Designing a minibinder against a bacterial HIT domain-containing protein

The starting design is a 70-residue minibinder that meets its target, a bacterial HIT domain-containing protein, in two ways. Its second helix lies against a target helix, and its third strand pairs with a target strand through backbone hydrogen bonds. None of these binders has been made or assayed; all structures and outcomes are computed.

Target sequence: MKNCVFCQISRNQIKDPYRIIYSDKKYLAMLVLHPQTRGHFIVFPKSHFSNIKELENKEQFFRLVIKLAEEKTKRMRAPAYVLKLNNNVYLLDKDTMHVGHIHAHVIPMYSKEDLKRKPKQIPKKELSNIKKALISR

Starting binder sequence: DDDDDDEDEEFLRRRPAARELFEAIKRAAEEVFGIERLRIEIEHDATTLIITFKRLGKLIFRFELPDDFK

Backbone model:
């Protein structure tokens, strides 16, 4: 899928070192460019699946999502988080070359206002600082 | 609430793929947190499935499930 940015990142065709916070043989997790809250990240399979139905080992995927959510939101000192997956949403976006690649959002929640906060772009320096906090020992 | 449980069962009965997704998420949560007394609440409409694990106090799954997800 040469038009899918998540596939390109998974294959090391696009370097994005300040956003990757977890990687193994099957999965990646990375900070988003337009976070809803501080520490908002996504988790996705390296293989391209456009529909969650296609993922054979759904339990393994969600186990990782939940484990990462617990670990990373504690590091961000968030008392709560929201997990969200948008299935087939790319079919609604006619204005971009958005390629559907399933991913789960992990959105740390620091207050009730965060539930309604609109995503905003943050500087690359801030993303790098957040990454350091999420991967430090 | 018994009425909510009946609606949840009917929603999942008509949507085997959503049931499979829900069961996978439930098993994943049970493994990470232990199987003891996870209280699970489901909210849904035509395009959304929300799974809440109330005993954890902070975990909400939200899924956008268009009509082709059965």
């Amino acid at each position: 899928m040469k038009n899918c940015v998540f596939c390109q990142i998974s294959r090391n065709q696009i370097k994005d070192p300040y956003r990757i916070i977890y990687s193994d043989k099957k999965y990646l997790a990375m900070l988003v460019l337009h976070p809803q809250t501080r520490g908002h990240f996504i988790v996705f399979p390296k293989s391209h699946f456009s529909n969650i139905k296609e993922l054979e080992n759904k339990e393994q995927f969600f186990r990782l999502v939940i484990k990462l959510a617990e670990e990373k939101t504690k590091r961000m000192r968030a008392p709560a988080y929201v997990l969200k997956l948008n299935n087939n949403v790319y079919l609604l976006d006619k204005d971009t070359m958005h390629v559907g690649h399933i991913h789960a959002h992990v959105i740390p929640m620091y207050s009730k206002e965060d539930l309604k906060r609109k995503p905003k772009q943050i500087p690359k320096k801030e993303l790098s600082n957040i990454k350091k906090a999420l991967i430090s020992r | 609430d018994d009425d909510d449980d009946d609606e949840d069962e009917e929603f999942l009965r008509r949507r085997p793929a959503a049931r499979e997704l829900f069961e996978a998420i439930k098993r994943a949560a049970e493994e990470v947190f232990g199987i003891e007394r996870l209280r699970i609440e489901i909210e849904h409409d035509a395009t959304t499935l929300i799974i809440t694990f109330k005993r954890l106090g902070k975990l909400i799954f939200r899924f956008e499930l268009p009509d082709d997800f059965k």

Nonpolar binder side chains cover target Phe62, Ile66 and Leu83. Beside this patch, binder Glu20, Arg27 and Glu31 form salt bridges with target Lys58, Glu59 and Arg63, respectively. Each variant is compared with the baseline, the best design up to that point.

1. The first variant has methionine in place of Phe63, a binder strand residue resting on target Phe62 and Leu85. Predicted binding is essentially unchanged, and the baseline stays. Methionine keeps only the Leu85 contact, but its flexible, nonpolar chain seems an adequate substitute for the ring.

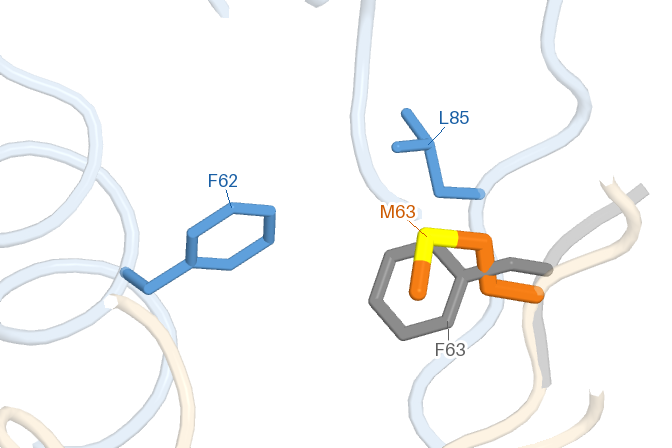
Methionine (orange) in place of binder Phe63 (gray), with target Phe62 and Leu85 (blue). Dashes in these pictures mark polar contacts in a single prediction; the text follows the consensus of the predictions, so the two can differ.

2. Asparagine goes in place of Phe61, which reaches from the binder strand to target Ile66 and Leu83. The model makes this variant less likely to bind, and it is dropped. Asparagine touches target Tyr81 and Leu83, while the binder shifts and its strand pairing changes. A small polar amide probably fills this hydrophobic site poorly.

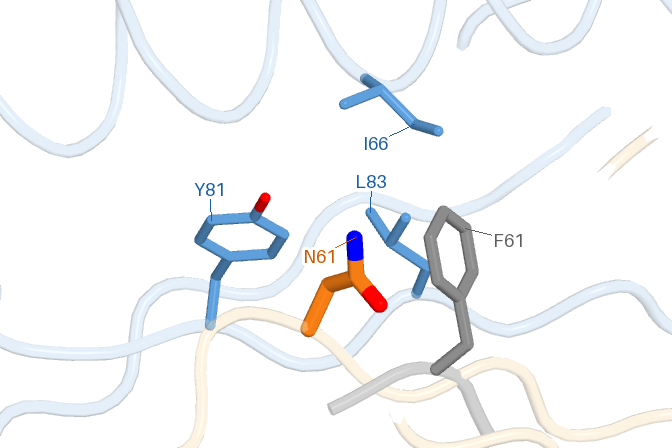
Asparagine in place of binder Phe61, with the old binder overlaid on the new pose, near target Ile66, Tyr81 and Leu83.

3. On the binder helix, serine stands in place of Ala24, which lies against target Lys58 and Glu59. The prediction hardly moves, so alanine stays. Serine meets the same two residues, whose polar surroundings presumably accommodate a hydroxyl.

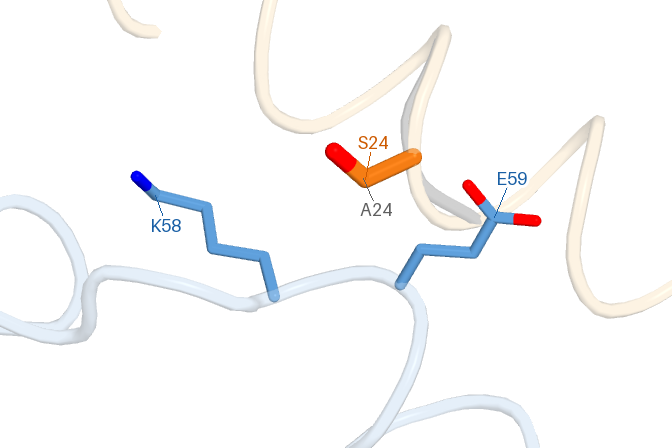
Serine in place of binder Ala24, beside target Lys58 and Glu59.

4. This variant puts leucine in place of Ile25, a binder helix residue touching target Phe62. Predicted binding is about the same, and the mutation is not kept. Leucine touches that ring too, suggesting that either branching pattern fits.

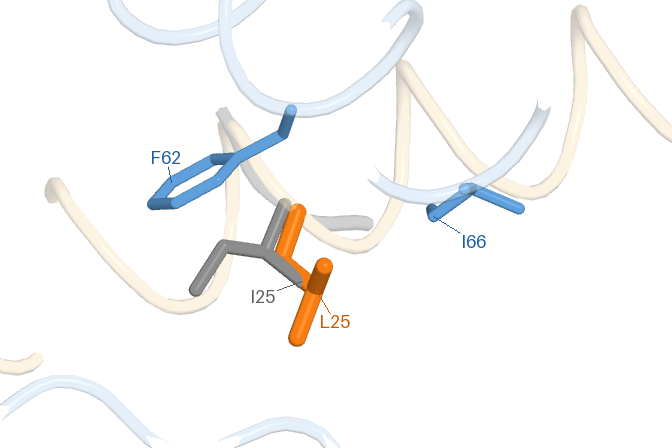
Leucine in place of binder Ile25, with target Phe62 and Ile66.

5. Three binder mutations come together: glutamate in place of Leu21, isoleucine in place of Ala29 and tyrosine in place of Lys58. On the helix, Leu21 contacts target Phe62 and Ala29 grazes target Ile66; the strand lysine touches target Pro79 and Ala80 and pairs with Tyr81. Predicted binding is greatly reduced, and the set is discarded. The model cannot place this binder reliably, so its contacts are unknown. A charge at the hydrophobic patch is a plausible cause, but no mutation is tested alone.

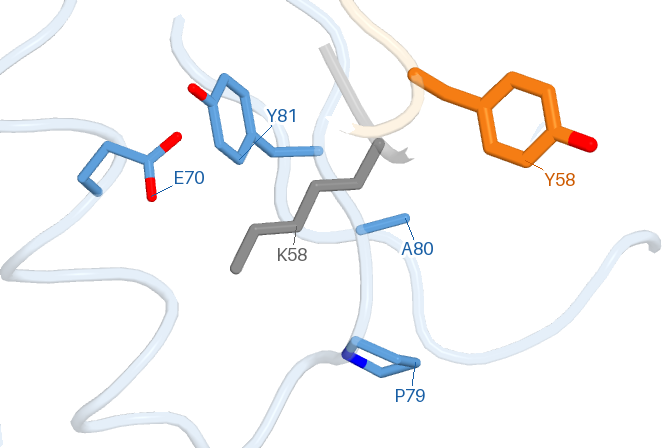
Tyrosine in place of binder Lys58, with target Glu70, Pro79, Ala80 and Tyr81.

6. The binder next receives arginine in place of Glu31, tyrosine in place of Pro66 and glycine in place of Asp67. The helix glutamate pairs with target Arg63 but sits near the like charge of target Glu59. The strand proline touches target Asn87, and the loop aspartate has no lasting contact. Predicted binding is greatly improved, and this becomes the baseline. Arginine forms a salt bridge with target Glu59, though it now neighbors the positive Arg63. Tyrosine lies against target Lys84 and makes backbone hydrogen bonds with Leu85 and Asn87, while glycine brushes target Asn87 and Val89. Those backbone partners previously belonged to binder Glu64, which suggests that the strand slides along the target. Proline lacks a backbone NH, so replacing it may permit this pairing, although the three effects cannot be separated.

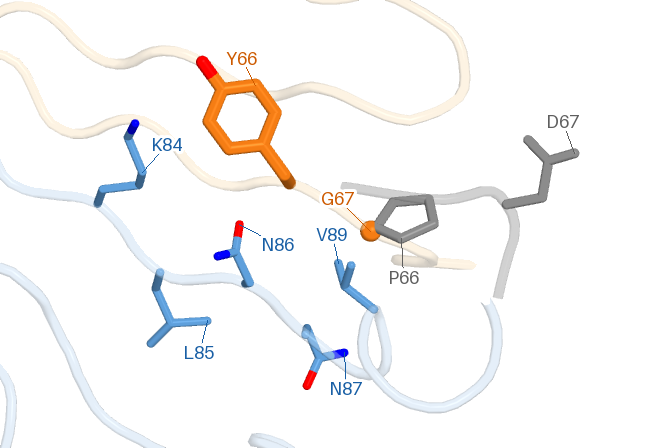
Tyrosine and glycine in place of binder Pro66 and Asp67, with the old binder overlaid on the new pose, along target Lys84 to Asn87 and Val89.

7. The new baseline takes methionine in place of Phe63, which now contacts target Phe62, Leu83 and Lys84. By the model it is about as likely to bind, and phenylalanine stays. Methionine retains the two hydrophobic partners, which may be the ones that matter.

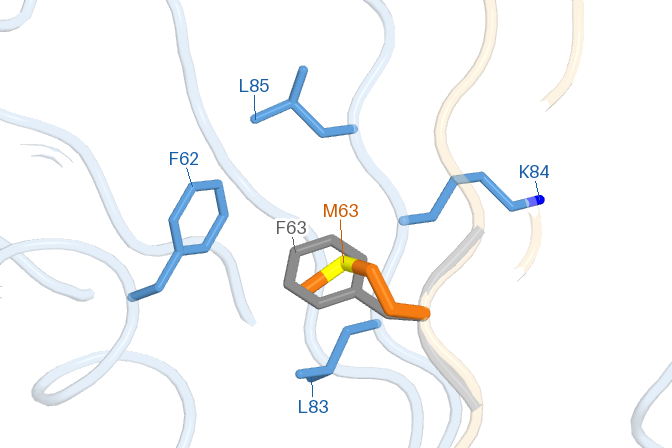
Methionine in place of binder Phe63, among target Phe62, Leu83, Lys84 and Leu85.

8. Serine returns in place of binder Ala24, now against target Lys58 and Phe62. Predicted binding holds level, as does the baseline. Both contacts persist, probably because serine adds so little bulk.

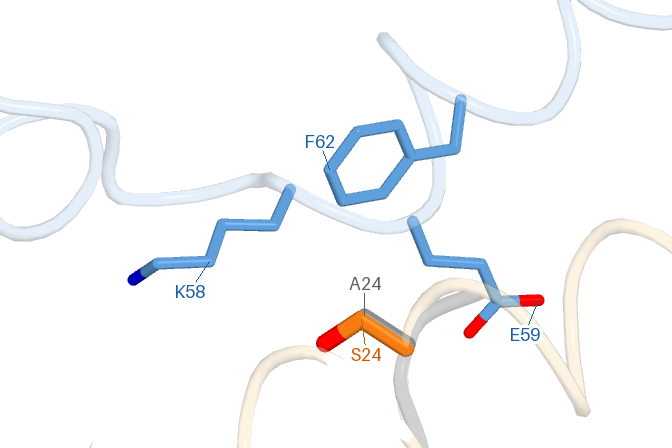
Serine in place of binder Ala24, near target Lys58, Glu59 and Phe62.

9. Glycine goes in place of Ile60, a binder strand residue that only skims target Glu70, Ala80 and Tyr81. Predicted binding is reduced, so isoleucine remains. Glycine makes no stable target contact, and the binder helix loses some packing against target Lys58 and Phe62. The bulky nonpolar side chain may support the binder's own fold.

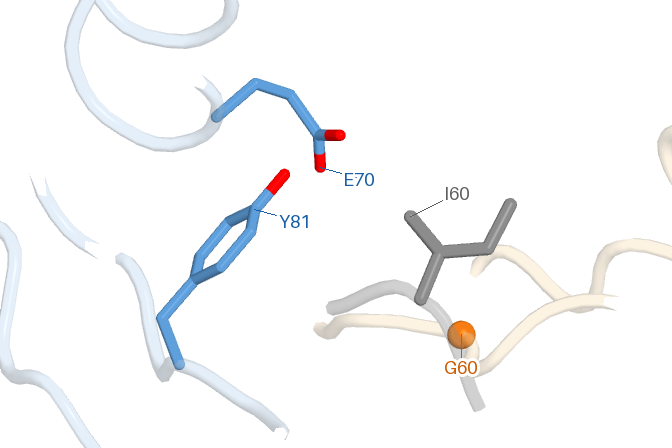
Glycine in place of binder Ile60, with target Glu70 and Tyr81.

10. This variant has leucine in place of Ala17, a binder helix residue just within reach of target Lys53. The model finds it more likely to bind, and it becomes the baseline. Leucine settles against target Ile52 and Lys53, probably covering nonpolar surface that alanine is too short to bury.

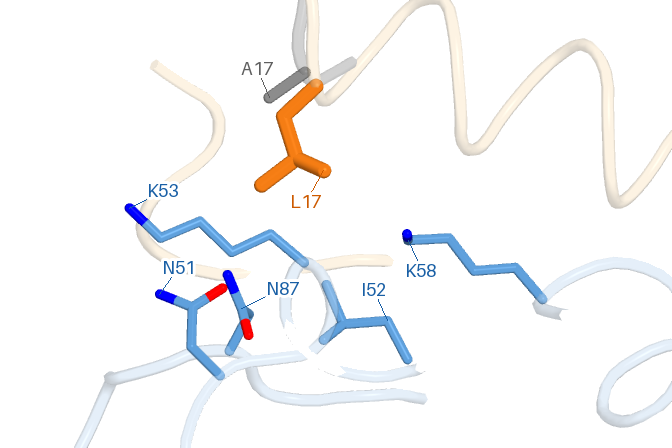
Leucine in place of binder Ala17, with target Asn51, Ile52, Lys53, Lys58 and Asn87.

11. On the binder strand, tyrosine stands in place of Leu59, which touches target Ala80. With predicted binding about unchanged, leucine is retained. Tyrosine keeps that contact and hydrogen-bonds to the backbone of target Tyr81, but binder Arg62 loses its own bond there, so the changes may cancel.

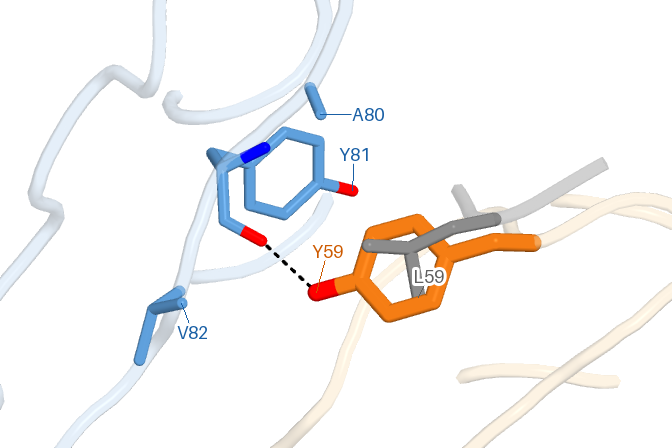
Tyrosine in place of binder Leu59, beside target Ala80, Tyr81 and Val82.

12. Methionine in place of binder Phe63 is tried on this baseline, where the ring meets target Phe62 and Leu83. The prediction is much the same, and the baseline stands. Methionine holds both contacts, suggesting that hydrophobic bulk matters more here than aromaticity.

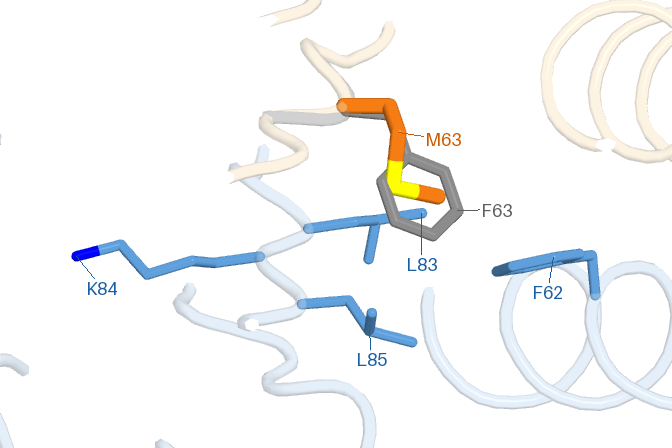
Methionine in place of binder Phe63, with target Phe62 and Leu83 to Leu85.

13. The binder takes glutamate in place of Ala28, isoleucine in place of Leu65 and leucine in place of Asp68. The helix alanine touches target Phe62 and Arg63, the strand leucine touches target Leu85, and the loop aspartate hydrogen-bonds to target Asn87. Predicted binding is roughly unchanged, and none is carried forward. Glutamate keeps alanine's contacts and gains a salt bridge with target Arg63, but approaches the negative Glu59. The other two positions now only graze their partners, so gains and losses may balance.

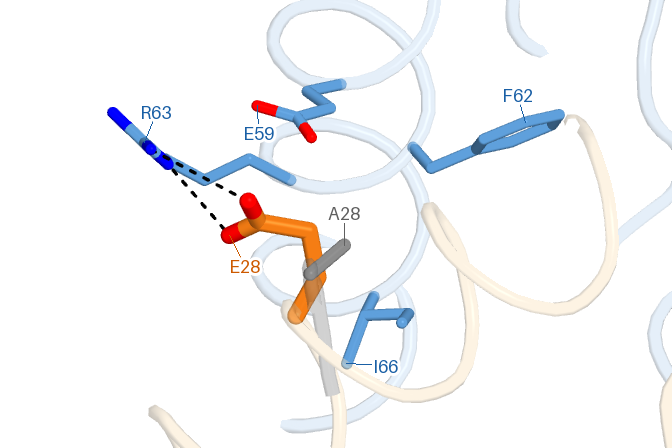
Glutamate in place of binder Ala28, with target Glu59, Phe62, Arg63 and Ile66.

14. Aspartate goes in place of binder Ala24, which currently contacts target Lys58, Glu59 and Phe62. The model sees little difference, and alanine stays. Aspartate keeps these contacts; the nearby lysine may offset its repulsion from the glutamate.

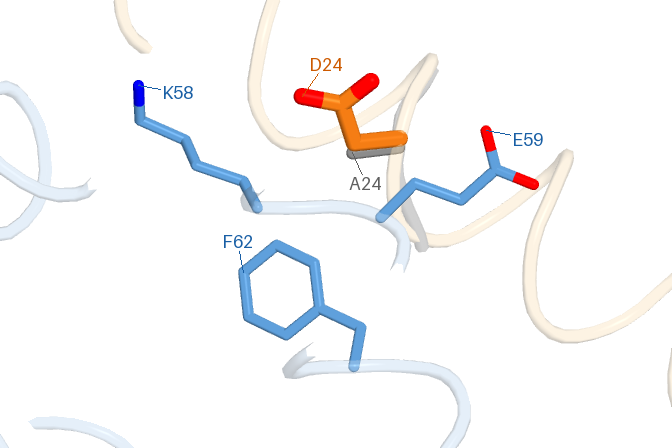
Aspartate in place of binder Ala24, beside target Lys58, Glu59 and Phe62.

15. Glycine is put in place of binder Ile60, whose backbone now pairs with target Tyr81. Predicted binding is reduced, and the variant is set aside. Both this position and binder Arg62 lose their backbone bonds to Tyr81, consistent with isoleucine steadying the strand.

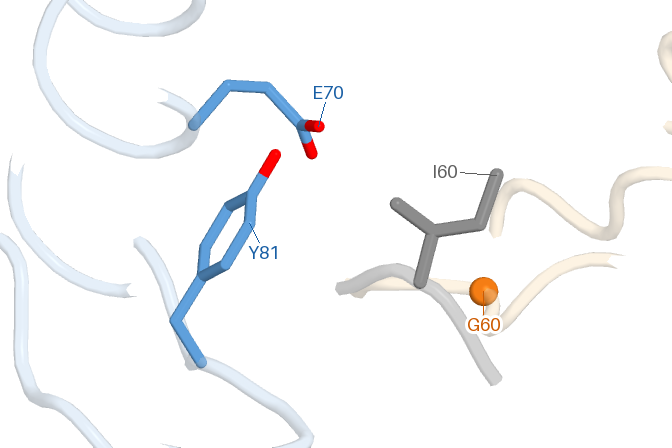
Glycine in place of binder Ile60, near target Glu70 and Tyr81.

16. This binder has glutamine in place of Glu20, isoleucine in place of Leu21 and tyrosine in place of Phe61. On the helix, the glutamate forms a salt bridge with target Lys58, and the leucine touches target Ile52, Lys58 and Phe62. The strand phenylalanine meets target Ile66, Tyr81 and Leu83. By the model, the variant is far less likely to bind, and it is dropped. Glutamine loses the salt bridge and isoleucine loses the lysine contact. Tyrosine keeps the ring's partners but may bury a hydroxyl among them. Any of these could contribute.

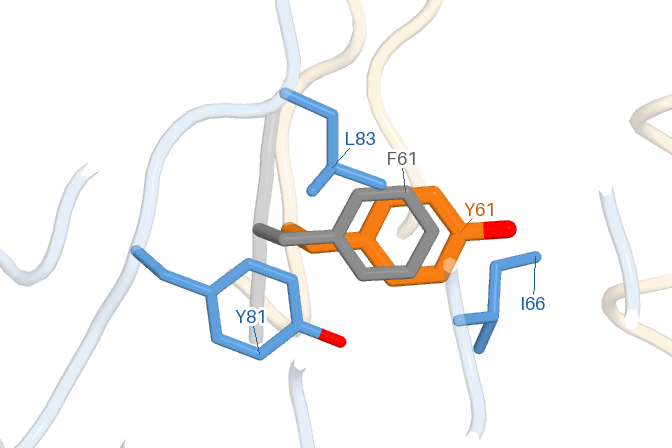
Tyrosine in place of binder Phe61, among target Ile66, Tyr81 and Leu83.

17. Threonine stands in place of binder Ile60, the backbone partner of target Tyr81. Predicted binding is reduced, leaving the baseline as it is. Threonine loses the hydrogen bond and only brushes target Ala80 and Tyr81. Because it generally suits strands, the loss it shares with glycine points to a need for nonpolar bulk.

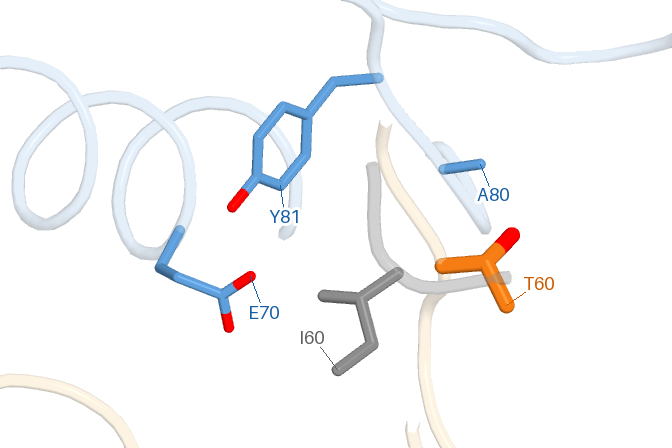
Threonine in place of binder Ile60, with target Glu70, Ala80 and Tyr81.

The best design is variant 10, which carries Leu17, Arg31, Tyr66 and Gly67. Its predicted binding is greatly improved over the start, and its interface is modelled with confidence.

Final binder sequence: DDDDDDEDEEFLRRRPLARELFEAIKRAAERVFGIERLRIEIEHDATTLIITFKRLGKLIFRFELYGDFK

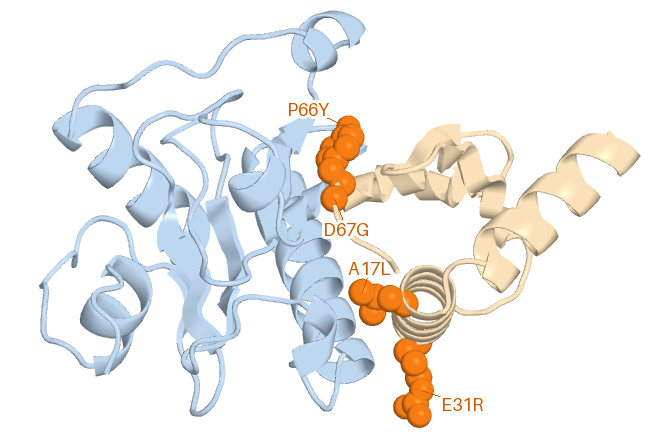
The final complex, with the target pale blue, the binder pale orange and the mutated side chains as orange spheres.

Against this target, the predictions favor a helix and strand that together cover Ile52, Phe62, Ile66 and Leu83. On the binder, that means leucine at 17 and 21, phenylalanine at 61, and hydrophobic residues at 25 and 63, where leucine and methionine, respectively, also serve. Binder Glu20 and Arg27 complement target Lys58 and Glu59, while binder position 24 accepts alanine, serine or aspartate. The favored strand pairs with the target from Tyr81 to Asn87, with isoleucine at binder position 60 and the combination of Arg31, Tyr66 and Gly67. The predictions disfavor glycine or threonine at 60 and asparagine at 61. Both of the largest predicted losses involve replacing binder Leu21, though always alongside other mutations.